Reading a nanobody interface on signal recognition particle 19 kDa protein

A phenylalanine in a loop, close to lysine-bearing helices, is the landmark of this site on the signal recognition particle 19 kDa protein from a Candidatus Bathyarchaeota archaeon. The binder is a 113-residue nanobody, numbered sequentially rather than by an antibody scheme. All structures and binding effects here are computed, and none is measured.

Target: MRSLCKVFTVKLPGKAIVWLVYLDANLPRRLGRKVPKSLAIEAPTLSELTEACKRLKLEFQLREDARYPRIWWGRRGYIIVDKFASKSKLLKTLALEIRRLRNEKAEYGRR

Starting binder: EVQLVESGGGVVQPGGSLRLSCVASRIISKDSLNAWYRQTPGNQRDWLATIFGLLGDDYADSVKGRFTVSRDNAKNTVYLQMNSLRPEDTALYYCRDFANNYWGQGTLVTVSS

Predicted complex (target, then binder):
């Protein structure tokens, strides 16, 4: 009977948890970055991460106030998204989409 | 609106092979993400393999080296070649085209002696 709590945590199979800090260019890997710095995003926001998911037509759940344990004072939040690749390629895909979003805004703003 | 129809499932002995097909009702772009998943009763769908355009193909550790994805754009078809099948590969197999939000009905693969 008591195993239901542990089974509940296992009910995330097929999902990926993407912390905002995973994509942060201003963090070293030891503090949570999980993409190469060349692909990472300077000062990423949850709004950008969720917009990237919408552009990729991914269903996601947003958790805005969660603190990443190693940097409790840093950027907050994560999403839960359906897995569609290995964690590494999933994170790179999201980072590249955020870069595309920023490039589009920069081009529009220069007009 | 895209409809996806999976086929090629069946019963096979351990060590055997099957090739699954996924036919789309509309043209699949060569740059689209296409993925295969499987599901056992009472569980969530597990990701197996993805065709990336520029990032190359990707596989879950459980199937890497045994399964291969491919795409034939002329036929609007994505394939999953499954080799060295094991009893734990028994599942309902689904394909997905990320340009669209549809899942097919699935095709059943049973691996038993």
């Amino acid at each position: 009977m008591r195993s239901l709590c542990k089974v509940f945590t296992v009910k995330l199979p097929g999902k990926a948890i993407v912390w905002l800090v995973y994509l942060d260019a201003n963090l070293p890997r030891r503090l949570g970055r999980k993409v190469p710095k060349s692909l990472a995003i300077e000062a990423p926001t949850l709004s950008e991460l969720t917009e990237a998911c919408k552009r990729l037509k991914l269903e996601f759940q947003l958790r805005e106030d969660a603190r990443y344990p190693r940097i409790w004072w840093g950027r907050r939040g994560y999403i839960i998204v359906d897995k569609f690749a290995s964690k590494s390629k999933l994170l790179k895909t999201l980072a590249l989409e955020i870069r595309r979003l920023r490039n589009e805004k920069a081009e529009y703003g220069r007009r | 609106e895209v409809q996806l129809v999976e086929s090629g499932g069946g019963v096979v002995q351990p060590g055997g092979s099957l090739r699954l097909s996924c036919v789309a009702s509309r043209i699949i772009s060569k740059d689209s993400l296409n993925a295969w998943y499987r599901q056992t009763p009472g569980n969530q769908r597990d990701w197996l393999a993805t065709i990336f355009g520029l990032l190359g193909d990707d596989y879950a550790d459980s199937v890497k080296g045994r399964f291969t994805v491919s795409r034939d754009n002329a036929k609007n078809t994505v394939y999953l070649q499954m080799n060295s099948l094991r009893p734990e590969d028994t599942a309902l197999y689904y394909c997905r085209d990320f340009a669209n939000n549809y899942w097919g009905q699935g095709t059943l693969v049973t691996v038993s002696s």

At the start, binder L33, W47, F52 and F98 surround that phenylalanine, target F84. Each mutant is made from, and compared with, the working design, meaning the best so far. All mutations are in the binder.

Problem. What follows from F to E at position 52 in CDR2, with F to D at position 98 in CDR3?

Solution. The pair is predicted to be strongly deleterious, with no reliable pose. Binder F52 packs against target F84, A85 and K89, and binder F98 against target L58 and F84. Burying carboxylates in place of these rings is probably costly, even near lysines.

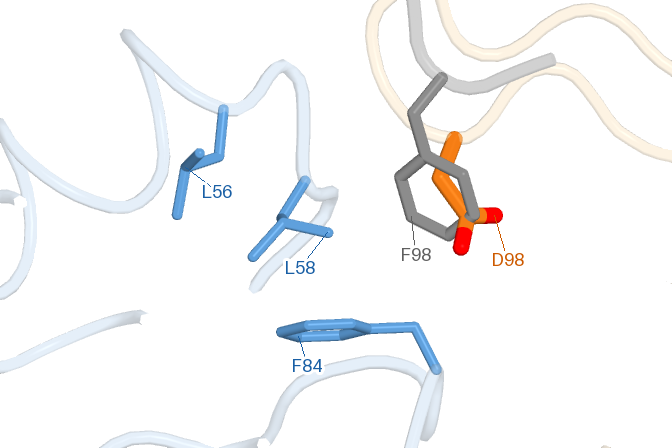
F to D at position 98, overlaid on the earlier pose near target L56, L58 and F84, with the old side chain gray, the new orange and the target blue. Dashes in these pictures mark polar contacts in a single prediction; the discussion ignores those that don't recur across predictions.

Problem. How does D to Y at position 58 in CDR2 fare alongside R to K at position 96 in CDR3?

Solution. This mutant is predicted to bind much worse and cannot be placed with confidence. Binder D58 hydrogen-bonds to target S86, including its backbone, and binder R96 to the backbone of target K57. Either replacement could disturb these geometry-sensitive bonds.

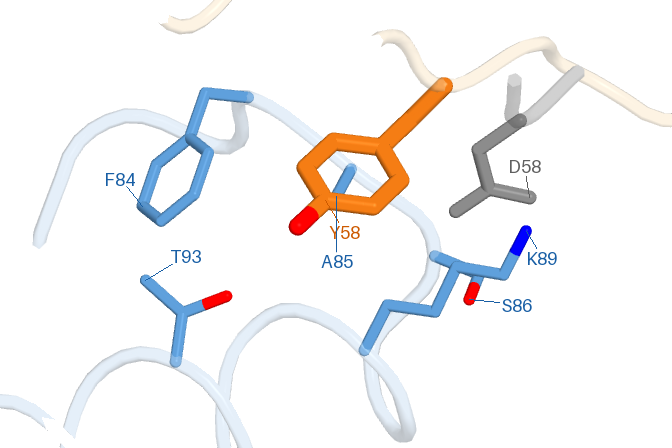
D to Y at position 58, near target F84, A85, S86 and K89.

Problem. What do T to W at position 50 and F to Y at position 52, both in CDR2, do?

Solution. They are predicted to be highly deleterious, leaving the pose uncertain. Binder T50 hydrogen-bonds to the backbone of target F84. Tryptophan may crowd that spot, while tyrosine adds a hydroxyl where F52 packs. Their effects cannot be separated.

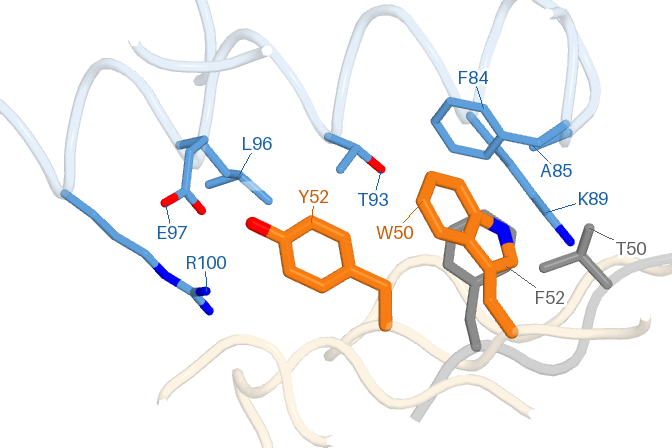
T to W at position 50 and F to Y at position 52, near target F84, A85, K89 and T93.

Problem. What comes of D to L at position 57 in CDR2 and F to L at position 98?

Solution. Worse binding is predicted, again without a dependable pose. Binder D57 bonds to target K89 through its backbone, which leucine also has. The likelier cause is therefore reduced coverage of target L58 and F84 at position 98, though that is untested alone.

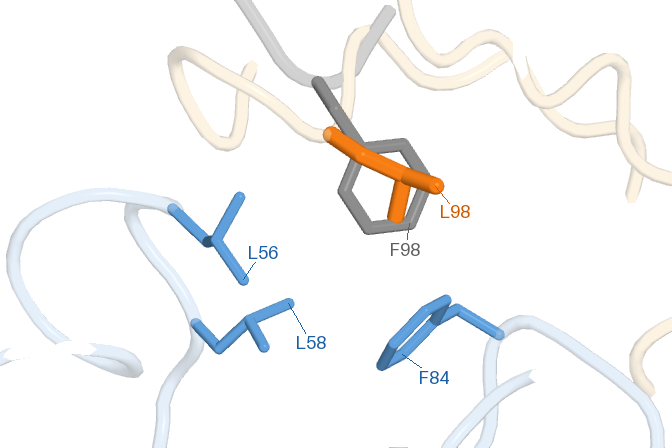
F to L at position 98, near target L56, L58 and F84.

Problem. What is the effect of L to I at position 33 in CDR1, with N to T at position 100 in CDR3?

Solution. The pair is predicted to be beneficial, and this becomes the working design. Binder L33 packs on target F84, whereas I33 only grazes target L56 and T93. Binder T100 brushes target K57, where N100 has no lasting contact. Such light contacts do not explain the gain.

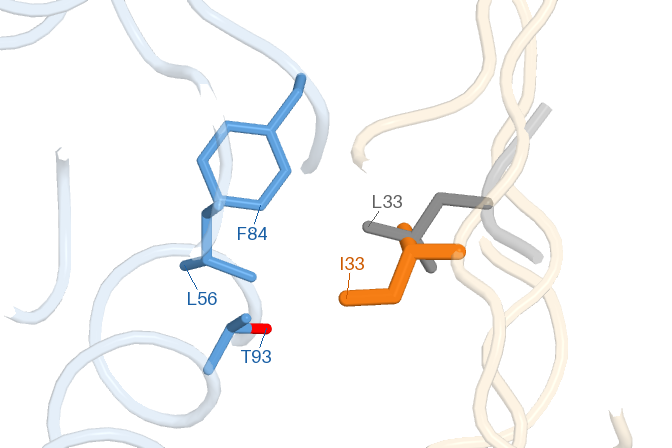
L to I at position 33, near target L56, F84 and T93.

Problem. What happens with D to Q at position 57?

Solution. The mutation is predicted to be neutral and is not kept. The bond to target K89 survives, presumably because it uses the binder's backbone and needs no negative side chain.

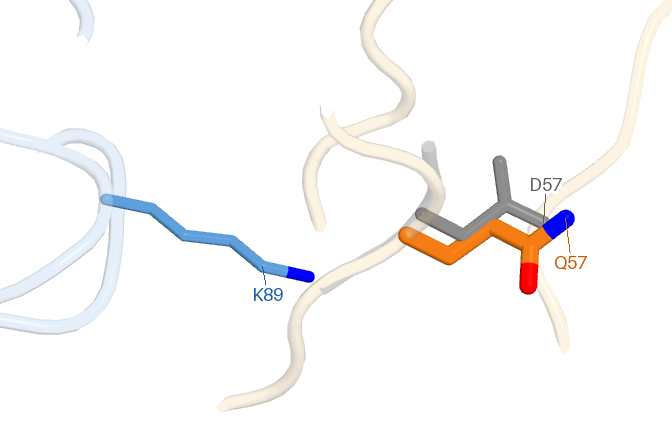
D to Q at position 57, near target K89.

Problem. How does D to Y at position 58 fare alone?

Solution. The mutant is predicted to bind far worse, and no trustworthy pose emerges. This mutation is thus damaging by itself. A bulky ring probably cannot reproduce the aspartate's bonds to target S86 or its fit against target K89.

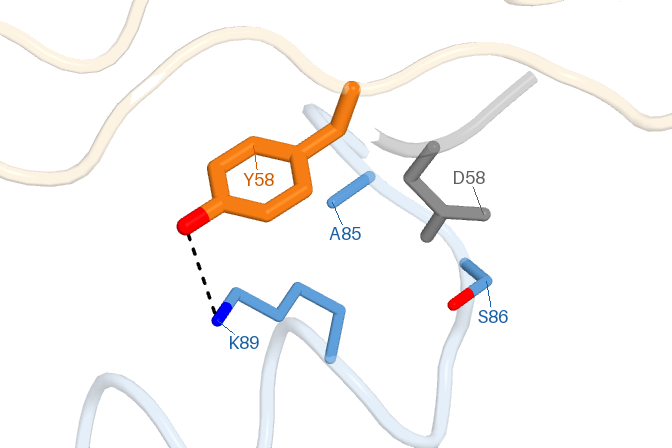
D to Y at position 58, near target A85, S86 and K89.

Problem. What does N to G at position 101 in CDR3 do?

Solution. It is predicted to be beneficial and joins the working design. Both residues only skim target K57, so contacts offer no explanation. Glycine may let the loop adopt a more comfortable backbone shape.

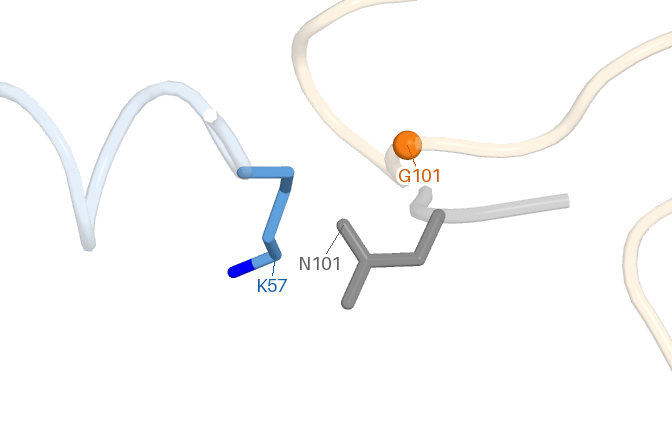
N to G at position 101, near target K57.

Problem. What results from D to N at position 58 with T to R at position 100?

Solution. Much worse binding is predicted, with the placement unresolved. Asparagine keeps the aspartate's size but loses its charge and swaps an acceptor for a donor, which may suit target S86 and K89 poorly. The new arginine could also repel target K57.

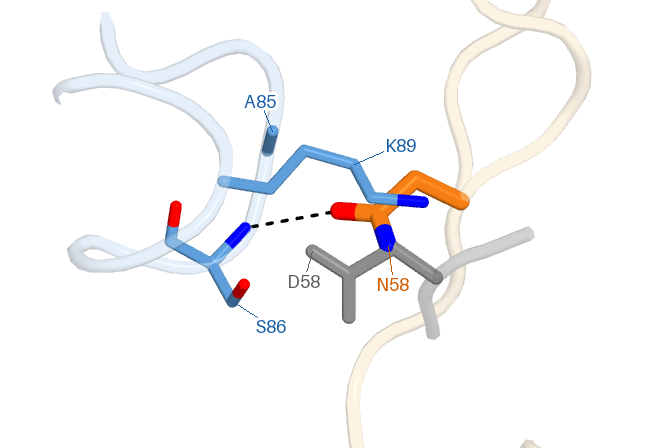
D to N at position 58, near target A85, S86 and K89.

Problem. How do R to Y at position 96 and A to K at position 99, both in CDR3, perform?

Solution. Together they are predicted to be deleterious. Binder Y96 still bonds to the backbone of target K57, and K99 touches that residue as lightly as A99 does. The contacts leave the loss unexplained, although repulsion between the lysines is possible.

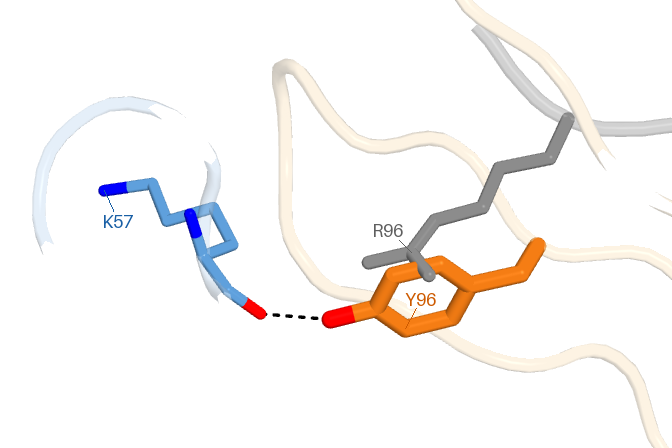
R to Y at position 96, near target K57.

Problem. What about A to S at position 99?

Solution. A neutral effect is predicted, so alanine stays. Either residue makes only glancing contact with target K57, and the added hydroxyl apparently finds no useful partner.

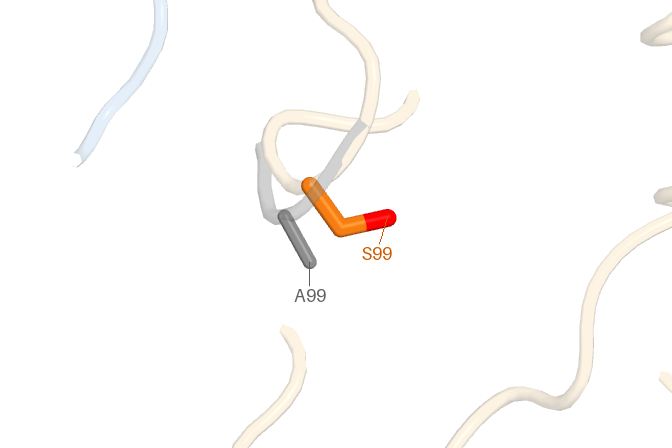
A to S at position 99, with no target residue close enough to draw.

Problem. What follows from F to Y at both positions 52 and 98?

Solution. The mutant is predicted to bind far worse and has no convincing pose. In the working design, binder F52 rests on target A85, K89 and T93, and binder F98 on target L58 and F84. One or both hydroxyls may clash or be buried without a partner.

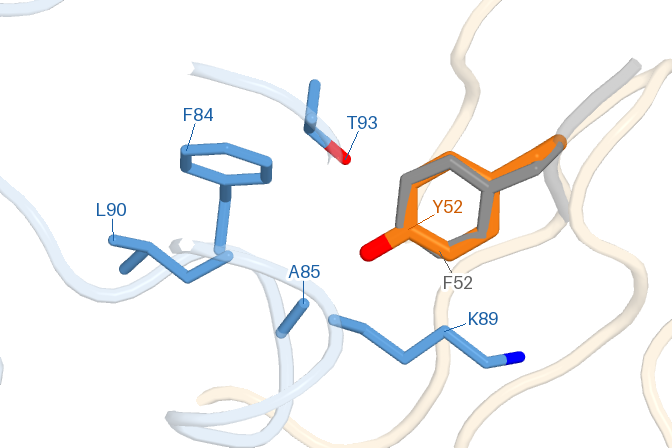
F to Y at position 52, near target F84, A85, K89 and T93.

Problem. How does D to N at position 58 combine with F to L at position 98?

Solution. The combination is predicted to be severely deleterious, and its pose is unreliable. It plausibly weakens both the bonding to target S86 and the packing on target L58 and F84. Neither mutation is tested alone, so their shares are unknown.

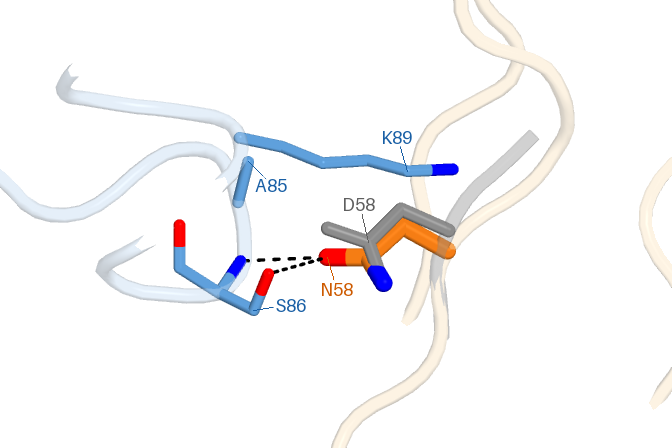
D to N at position 58, beside target A85, S86 and K89.

Problem. What is the effect of D to I at position 58?

Solution. Binding is predicted to be much worse, with no firm pose. The isoleucine side chain cannot hydrogen-bond to target S86. Together with the tyrosine result, this suggests that the position needs a compact acceptor.

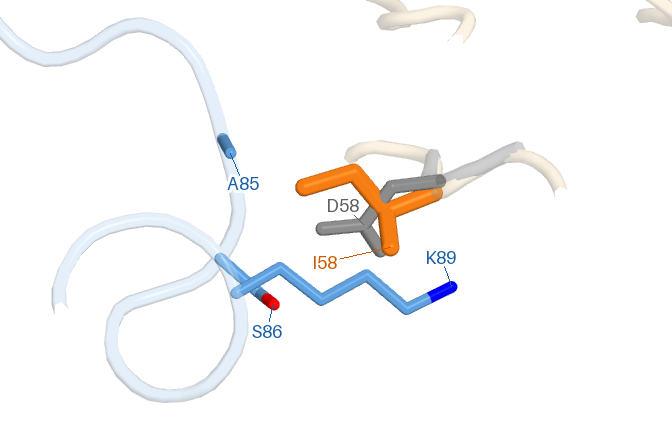
D to I at position 58, overlaid on the earlier pose near target A85, S86 and K89.

Problem. What do F to L at position 52 and G to P at position 53, both in CDR2, do?

Solution. This mutant is predicted to bind better and becomes the working design. Binder L52 retains only the packing on target K89, and position 53 still makes no steady contact. However, binder L54 now packs on target L96, and the backbone of binder G56 bonds to target K89. The smaller side chain and rigid proline may together reshape the loop.

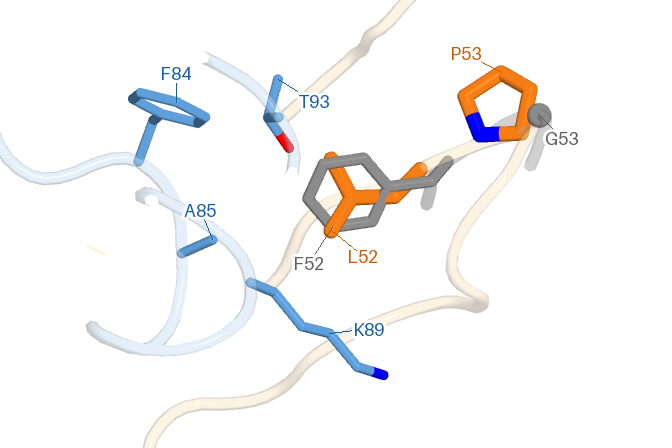
F to L at position 52 and G to P at position 53, near target F84, A85, K89 and T93.

Problem. What comes of L to F at position 54 in CDR2, with A to P at position 99?

Solution. The pair is predicted to be deleterious and is dropped. Binder F54 loses the leucine's packing on target L96 and merely brushes target R100. Binder L55 no longer packs on target K89, and binder G56 loses its bond to it. Position 99 still grazes target K57, so the ring probably displaces CDR2, though proline may contribute.

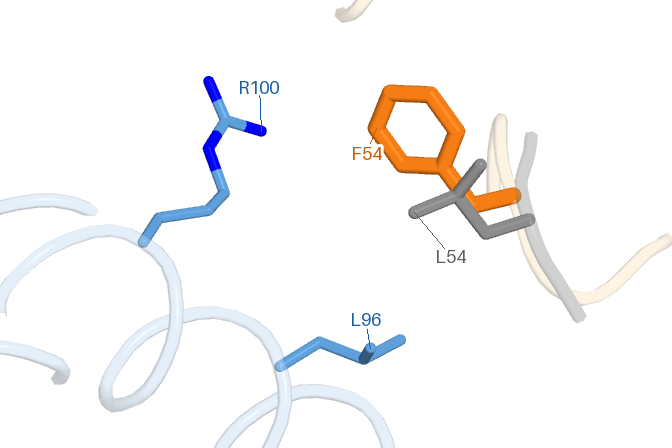
L to F at position 54, near target L96 and R100.

The best design overall carries L to I at position 33, F to L at position 52, G to P at position 53, N to T at position 100 and N to G at position 101. It is predicted to bind far better than the start, with a confidently modelled interface.

Final binder: EVQLVESGGGVVQPGGSLRLSCVASRIISKDSINAWYRQTPGNQRDWLATILPLLGDDYADSVKGRFTVSRDNAKNTVYLQMNSLRPEDTALYYCRDFATGYWGQGTLVTVSS

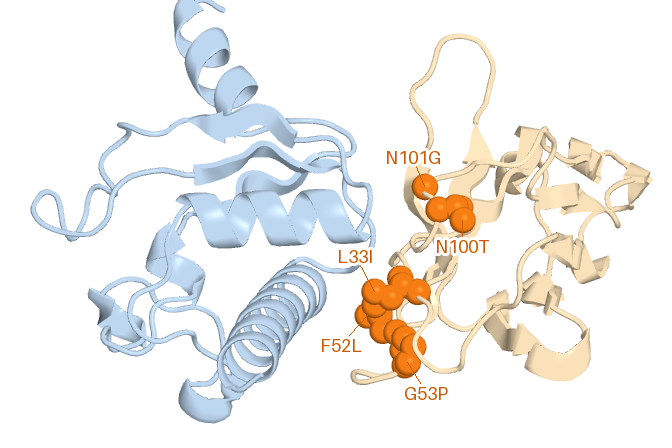
The final complex, with the target pale blue, the binder pale orange and the changed side chains as orange spheres.

The predictions favor a binder that grips the target loop from K83 to S86. Binder Y37, W47 and T50 bond to its backbone, and W47 also packs along it. The best-supported need is aspartate at binder position 58, bonding to target S86. Phenylalanine at binder position 98 covers target L58 and F84, while binder R96 bonds to the backbone of target K57.

Along the target helix from K89 to L96, the predictions favor leucines at binder positions 52, 54 and 55, with proline at 53 and the backbone of 55 to 57 bonding to target K89. Glycine is preferred at binder position 101, and 57 and 99 tolerate some mild polar changes. They disfavor bulky or hydrophobic residues at binder position 58 and, on evidence from paired mutations only, acids or tyrosines at 52 and 98 and large rings at 50 and 54.